# Substitutions in a minibinder against reactive intermediate/imine deaminase

The target was reactive intermediate/imine deaminase.

Target sequence: MKKVVHTKNAPNPVGPYNQAIISGNFVFTAGQIALHPESGELEDNDIKKQTERVIKNIEAVLLAAGSDLAQVIKTTVFLKNMSDFSSMNEVYGKYFTIDPPARSAVEVSRLPKDVLVEIECIAVLKK

Starting binder sequence: SEEEEVKKILLKTLKIEFKAKGIDVDYAKYFLQQFVPYVGGEGTKENLDSLLKELKKEIDKYFQ

In silico complex, binder last:
């Protein structure tokens, strides 16, 4: 059975989705963009600041699910501009170090609210 | 607990190493989260010296 995850420590959903769903031992997060929790305001239009905010939003959702960033097994990174890959990766690599998750990174035509980066992940629950 | 005491010592060492490398010490907790499961998650004072050696080795592997 699926279980809904919700926390005020990550941005509220702005549409018909949940922050994450738990099924079995797996957590599936919605894609996160660089919105600040509670205020809902968008982070500055800076790839490093946005990547930081996105990963912190993912962390908050994972913690509410009974997981954490160390339990992430797959990430998908959506970039507005592939030229931002190196800068995104610099921030990303401070959060994901030892045995990092599998990853796809792709360039897309447009992201919600014209953000520079969106990340979703799959994690396992902490045992 | 003994495990929590060991984790505190590891985190303190990690923050010192991060500071020495010019890395924001606020990232240290994420490295530790990944390190602890990597070595099996068992922390005891008997294994502390071995854990500290492995920690420094892993830091050097991922941060130059």
């Amino acid at each position: 059975m699926k279980k809904v995850v919700h926390t005020k420590n990550a941005p509220n959903p702005v549409g018909p989705y949940n922050q994450a769903i738990i099924s079995g031992n797996f957590v599936f997060t919605a894609g996160q963009i660089a919105l600040h929790p509670e205020s809902g305001e968008l982070e500055d239009n800076d790839i490093k600041k946005q990547t930081e905010r996105v990963i912190k939003n993912i962390e908050a959702v994972l913690l509410a699910a009974g997981s954490d960033l160390a339990q992430v097994i797959k990430t998908t990174v959506f970039l507005k501009n592939m030229s931002d890959f190196s800068s995104m990766n610099e921030v990303y690599g401070k959060y994901f170090t030892i045995d990092p998750p599998a990853r796809s990174a792709v360039e897309v035509s447009r992201l919600p609210k014209d953000v520079l980066v969106e990340i979703e992940c799959i994690a396992v629950l902490k045992k | 607990s003994e495990e929590e005491e060991v984790k505190k010592i590891l985190l303190k060492t990690l923050k010192i190493e991060f500071k020495a490398k010019g890395i924001d010490v606020d990232y240290a907790k994420y490295f530790l989260q990944q390190f602890v499961p990597y070595v099996g998650g068992e922390g005891t004072k008997e294994n502390l010296d071995s854990l500290l050696k492995e920690l420094k080795k892993e830091i050097d592997k991922y941060f130059q």

All structures and outcomes here were computed, and none was confirmed by experiment.

Mutant 1. P37N, in helix 2 of the binder, ranked far lower than the starting design, which remained the parent, meaning the best design so far. Binder Pro37 had made no consistent contact with the target, and the mutant could not be placed reliably, so the contacts did not explain the drop.

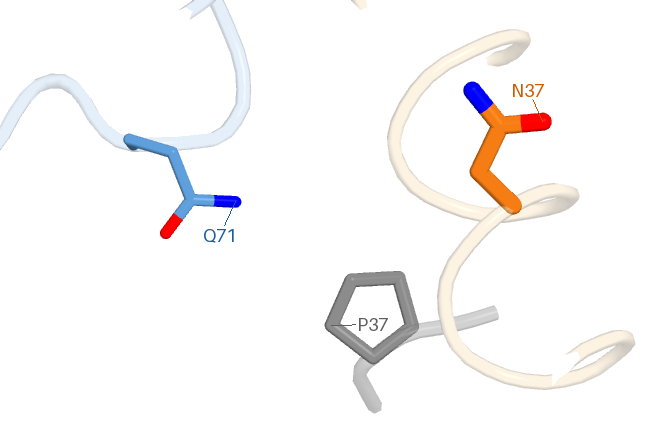
P37N overlaid on the parent's pose near target Gln71, with the old side chain in gray, the new one in orange and the target in blue. Throughout, dashed lines are the polar contacts of just the one model drawn; only those that persist from model to model count as bonds in the text.

Mutant 2. K29N and F31Q, both in helix 2, were together predicted to be strongly deleterious. Binder Lys29 had no regular target partner, whereas Phe31 lay against target Thr97 and Ile98. No trustworthy complex emerged. Trading an aromatic ring for a polar amide was a plausible cause, but this pair could not separate the two effects, and neither substitution was kept.

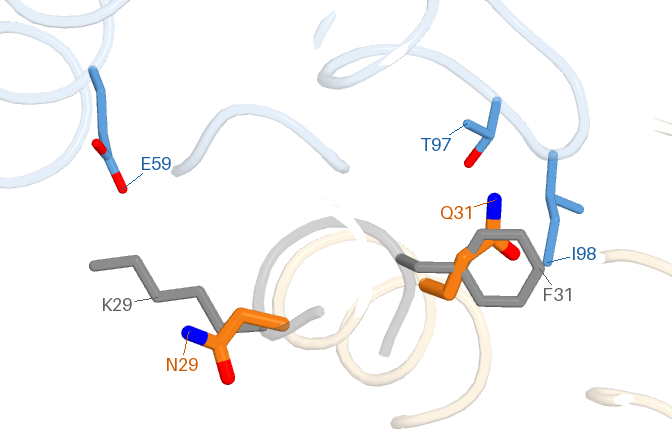
K29N and F31Q overlaid on the parent's pose, with target Glu59, Thr97 and Ile98.

Mutant 3. Y38K in helix 2 with Y62S in helix 4 outperformed the parent in silico. Binder Lys38 retained the tyrosine's contact with target Ile98 and added a salt bridge to target Asp99. Lysine can serve both neighbors because its hydrocarbon stem ends in a positive charge. Binder Ser62 only grazed target Thr97 and Ile98, where Tyr62 had rested. The new charge pair may have outweighed the lost packing, although neither substitution was tested alone. Both were carried forward.

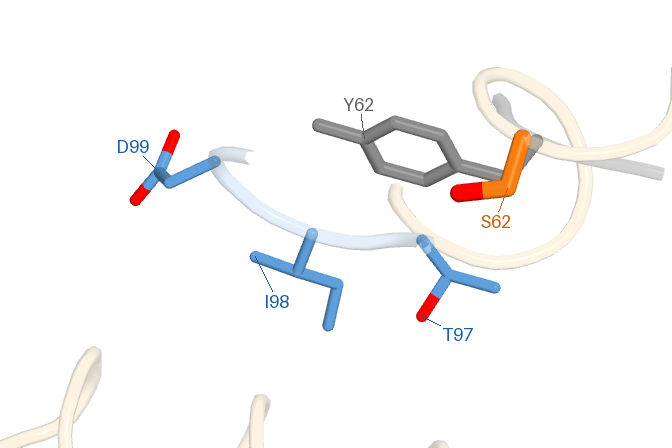
Y62S beside target Thr97, Ile98 and Asp99.

Mutant 4. E58Y, in helix 4, was predicted to be neutral. The binder's tyrosine leaned on target Ile98 as the glutamate had, and binder Lys38 gained packing against target Asp99. An aromatic ring apparently offered no net advantage here, and the parent kept Glu58.

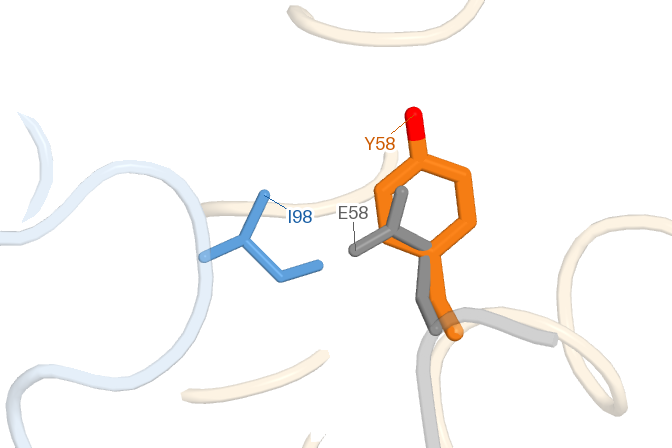
E58Y next to target Ile98.

Mutant 5. With Y30F and K38M in helix 2, the design was expected to be a much weaker binder. Binder Tyr30 had hydrogen-bonded to target Glu59 and nestled against that residue, Leu69 and Tyr95, while binder Lys38 had paired with target Asp99. Phenylalanine lacks the hydroxyl and methionine the charge, so two polar interactions were presumably lost at once. The mutant's position on the target was uncertain, and it was dropped.

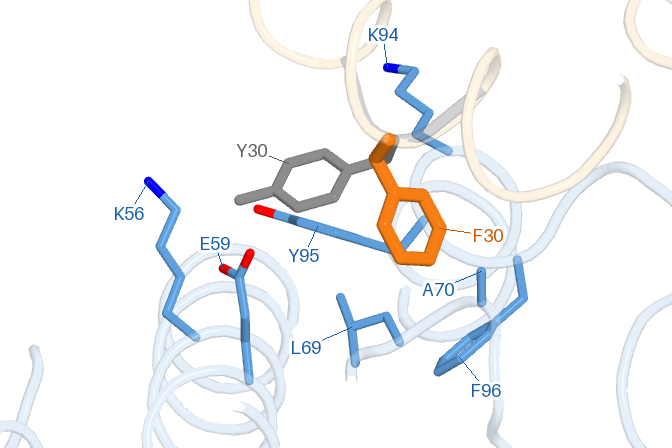
Y30F overlaid on the parent's pose, among target residues including Glu59, Leu69 and Tyr95.

Mutant 6. Q34V, in helix 2, underperformed in silico. Binder Gln34 had formed hydrogen bonds to the backbone of target Tyr95, Thr97 and Ile98, plus one to the Thr97 side chain. Valine preserved the packing against target Ala70 and Ile98, but its side chain cannot form hydrogen bonds. This suggested that the target's backbone needed a polar partner here. The parent was retained.

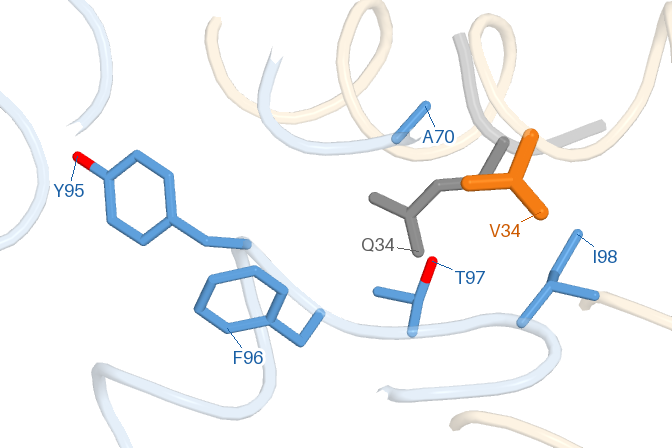
Q34V with target Ala70 and the stretch from Tyr95 to Ile98.

Mutant 7. F31G in helix 2 and F63A in the binder's C-terminal loop gave a design that ranked far lower. Both phenylalanines had touched target Thr97, and binder Phe31 had also reached target Ile98. The mutant had no dependable binding mode and was discarded. Removing two rings probably cost packing, and glycine may also have loosened the helix.

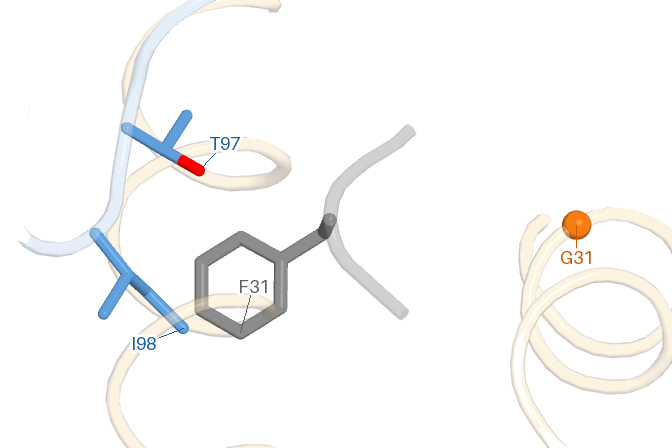
F31G overlaid on the parent's pose, with target Thr97 and Ile98.

Mutant 8. The helix 2 pair F31Y and F35W was predicted to be highly deleterious. In the parent, both phenylalanines met target Ile98. Although the replacements were still aromatic, the modelled complex became unreliable. There may have been too little room for an added hydroxyl, a larger ring, or both. Neither was adopted.

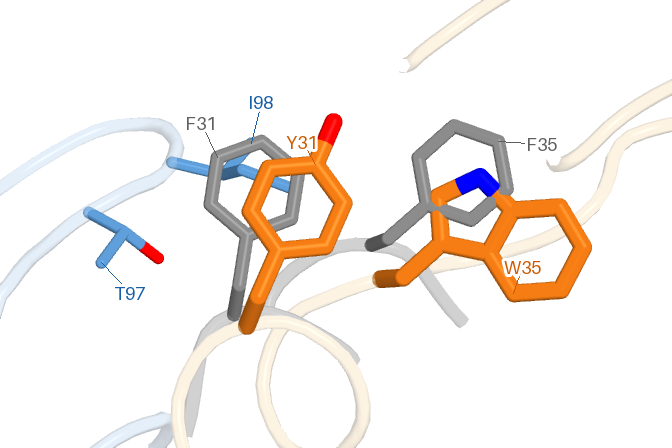
F31Y and F35W alongside target Thr97 and Ile98.

Mutant 9. Combining Q33A and Q34N in helix 2 produced a mutant that underperformed badly in silico. Binder Gln33 had only brushed target Asp68, Leu69 and Ala70, while its neighbor Gln34 supplied hydrogen bonds around target Thr97. Alanine removed one amide and asparagine shortened the reach of the other. Without a credible complex, the loss could not be assigned to either, and the parent stood.

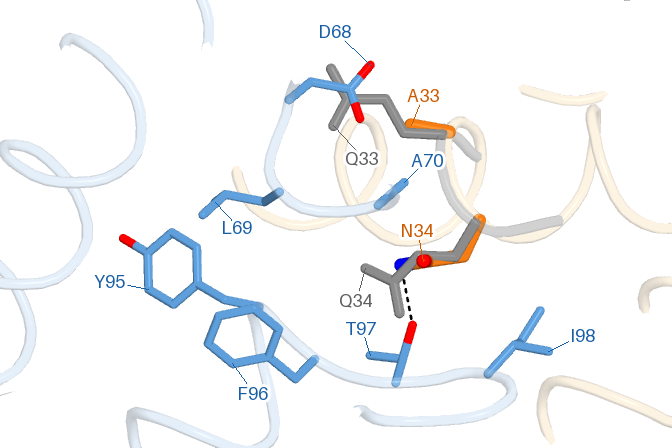
Q33A and Q34N with target Asp68 to Ala70 and Tyr95 to Ile98.

Mutant 10. Q33M and Q34Y, at the same positions, ranked far below the parent. Methionine replaced a lightly engaged binder glutamine, and tyrosine replaced the amide that had bonded to the target backbone. A bulky ring might have fitted that polar site poorly, but the predicted arrangement was too uncertain to show it. The pair was set aside.

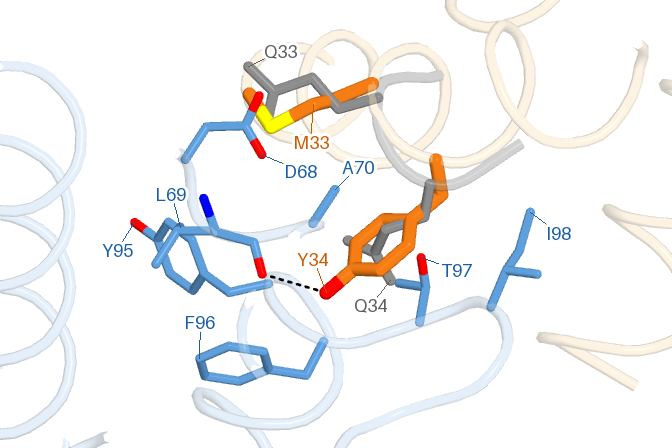
Q33M and Q34Y with target Asp68 to Ala70 and Tyr95 to Ile98.

Mutant 11. A design carrying F31P and Q34M was expected to bind far more weakly. It found no convincing placement and was not kept. Proline removed the binder ring that had covered target Thr97 and Ile98, and could have distorted helix 2. Methionine resembles glutamine in length but lacks its hydrogen-bonding amide. Either change might have contributed.

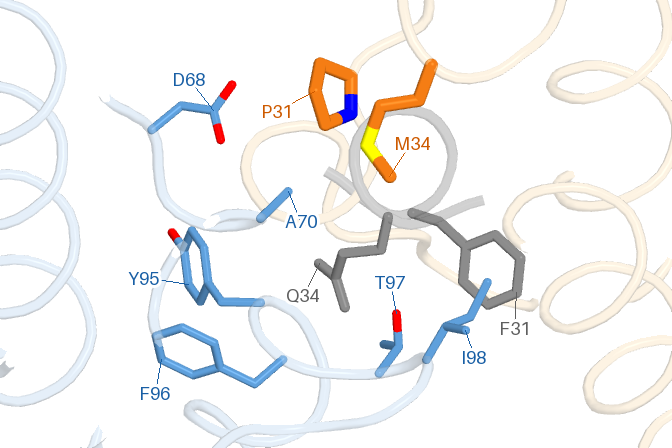
F31P and Q34M overlaid on the parent's pose, with target residues including Ala70, Thr97 and Ile98.

Mutant 12. Y30E in helix 2, together with F63G in the terminal loop, was predicted to be severely deleterious. Binder Tyr30 had engaged target Glu59, Leu69 and Tyr95, so glutamate probably both sacrificed packing and brought like charges together. Glycine removed the binder side chain that had rested on target Thr97. The mutant's own contacts could not be established, and the parent was unchanged.

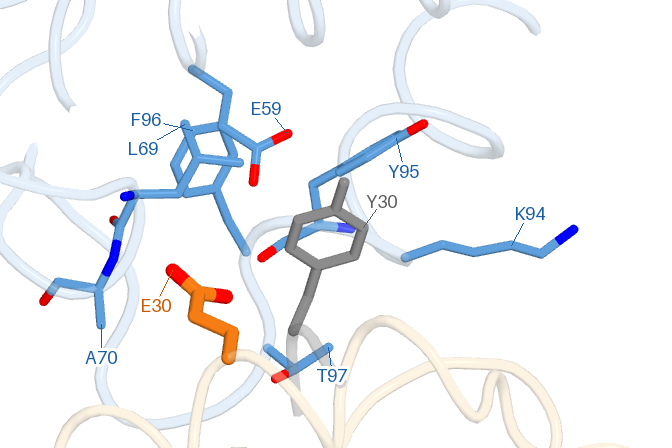
Y30E overlaid on the parent's pose, with target residues including Glu59, Leu69 and Tyr95.

Mutant 13. F31Q alone ranked far lower than the parent. As in mutant 2, no reliable complex formed in the prediction, but this time the substitution at binder position 31 was sufficient by itself. A flexible amide seemed a poor replacement for a ring lying against target Thr97 and Ile98. The binder kept Phe31.

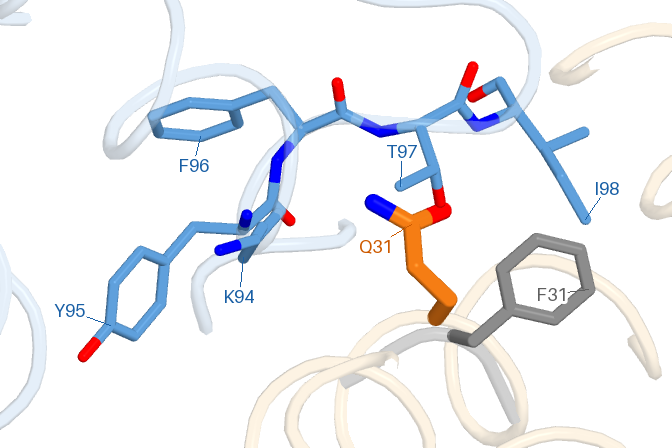
F31Q overlaid on the parent's pose, beside target Lys94 to Ile98.

Mutant 14. F31W underperformed by a wide margin in silico. Tryptophan offered an aromatic surface like the one that had met target Thr97 and Ile98, yet the mutant could not be positioned with confidence and was rejected. Taken with the other variants at this binder position, it suggested that phenylalanine's size and shape mattered as well as its hydrophobicity.

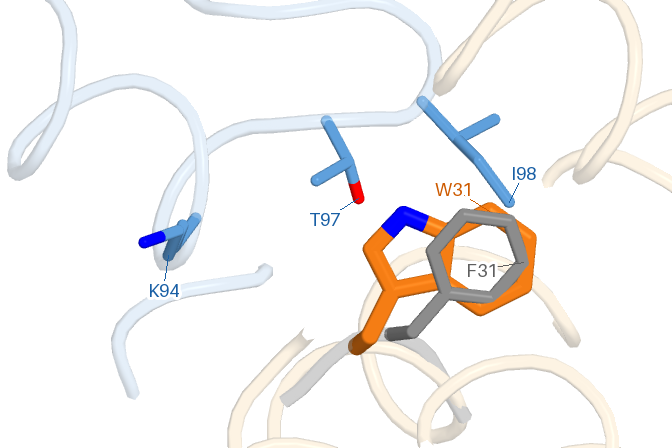
F31W overlaid on the parent's pose, with target Lys94, Thr97 and Ile98.

Mutant 15. P37N, now made in the parent carrying Y38K and Y62S, was predicted to be beneficial. Where proline had lacked a stable partner, binder Asn37 hydrogen-bonded to target Gln71. Meanwhile, target Thr97 lost its side-chain hydrogen bond with binder Gln34 and its contact with binder Phe63. The new bond may have helped, but the same substitution had ranked far lower in mutant 1, so its value evidently depended on the rest of the binder. This mutant became the parent.

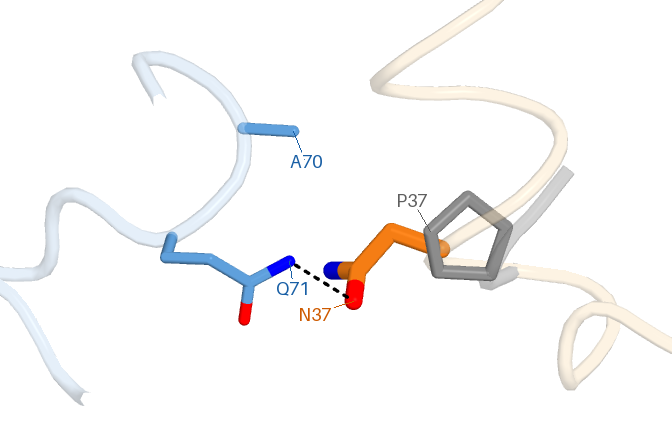
P37N near target Ala70 and Gln71.

Mutant 16. T44L, in helix 3, ranked higher than the parent. Neither threonine nor leucine made a lasting target contact there. Elsewhere, binder Ile23 settled against target Lys94, and binder Gln34 and Phe63 recovered their interactions with target Thr97. The effect was presumably indirect, perhaps through leucine's greater preference for helices or altered packing within the binder. Leu44 was carried forward.

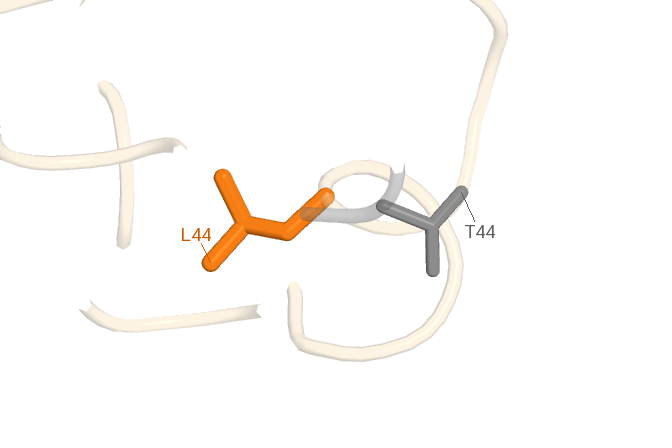
T44L with the old binder overlaid on the new pose and no target residue close enough to draw.

Mutant 17. Q34N in helix 2 plus E58Q in helix 4 was expected to give a stronger binder. Binder Asn34 kept hydrogen bonds to the target's Tyr95 backbone and Thr97 side chain and still touched Ile98, but gave up the other backbone bonds and the contact with target Ala70. Binder Asn37 now lay against that alanine and bonded to its backbone. Binder Gln58 stayed on target Ile98, while binder Phe63 lost its contact.

The two asparagines may have shared glutamine's former role, and removing a negative charge may have suited the loop bearing target Asp99. Neither substitution could be credited alone, particularly as Q34N had fared poorly with a different partner and parent in mutant 9. Both were kept.

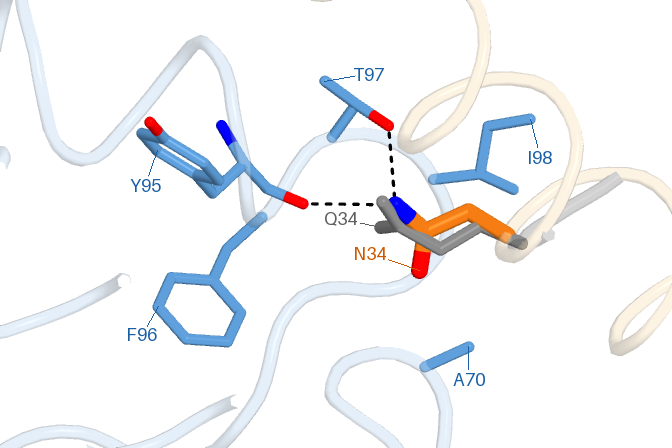
Q34N with target Ala70 and Tyr95 to Ile98.

Mutant 18. N34Y and N37S, both in helix 2, ranked far lower. Binder Tyr34 bonded to the backbone of target Leu69 and contacted that residue, Ala70, Phe96 and Ile98, but the bonds to target Tyr95 and Thr97 disappeared. Binder Ser37 held on to target Gln71 while losing Ala70, which binder Gln33 now touched. The added packing apparently could not replace the amides' interactions, and the parent was retained.

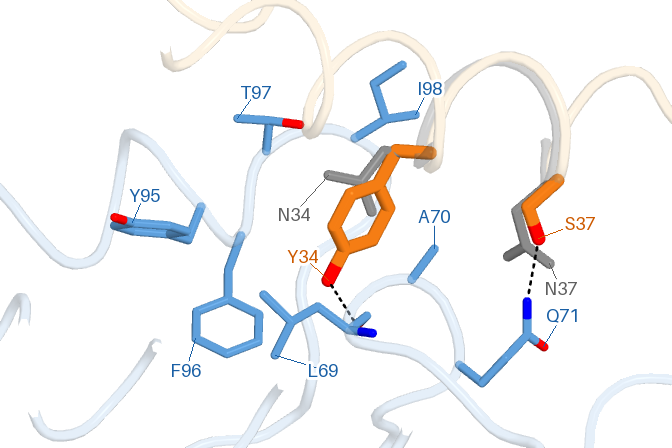
N34Y and N37S with target Leu69 to Gln71 and Tyr95 to Ile98.

The best design overall was mutant 17, which carried Q34N, P37N, Y38K, T44L, E58Q and Y62S. It ranked far higher than the start, and its interface was predicted with confidence.

Final binder sequence: SEEEEVKKILLKTLKIEFKAKGIDVDYAKYFLQNFVNKVGGEGLKENLDSLLKELKKQIDKSFQ

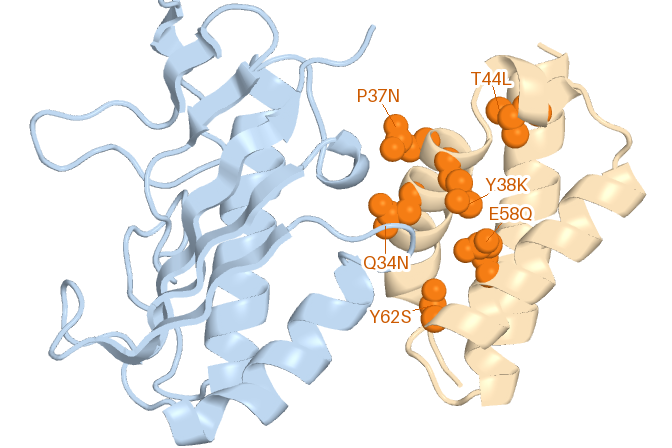
The whole final complex, with the target in pale blue, the binder in pale orange and side chains that differ from the start as orange spheres.

The predictions favored an interface carried mainly by binder helix 2. Its Tyr27 and Tyr30 combined ring packing around target Tyr95 with hydrogen bonds to target Glu52 and Glu59, respectively, although Tyr27 was never varied and Tyr30 was changed only in pairs. Binder Phe31 and Phe35 gave target Ile98 a nonpolar surface, with support from binder Gln58. The favored polar groups were an amide at binder position 34 for target Tyr95 and Thr97, a lysine at 38 for target Asp99 and, in a suitable background, an asparagine at 37 for target Ala70 and Gln71. Leucine was preferred over threonine at binder position 44, away from the interface.

The predictions argued against replacing binder Phe31, even with another aromatic residue, against nonpolar or bulky side chains at position 34, and against removing the Tyr30 hydroxyl and Lys38 charge together. They favored asparagine at binder positions 34 and 37 only in some sequence contexts, so those choices would need reassessing in a different parent.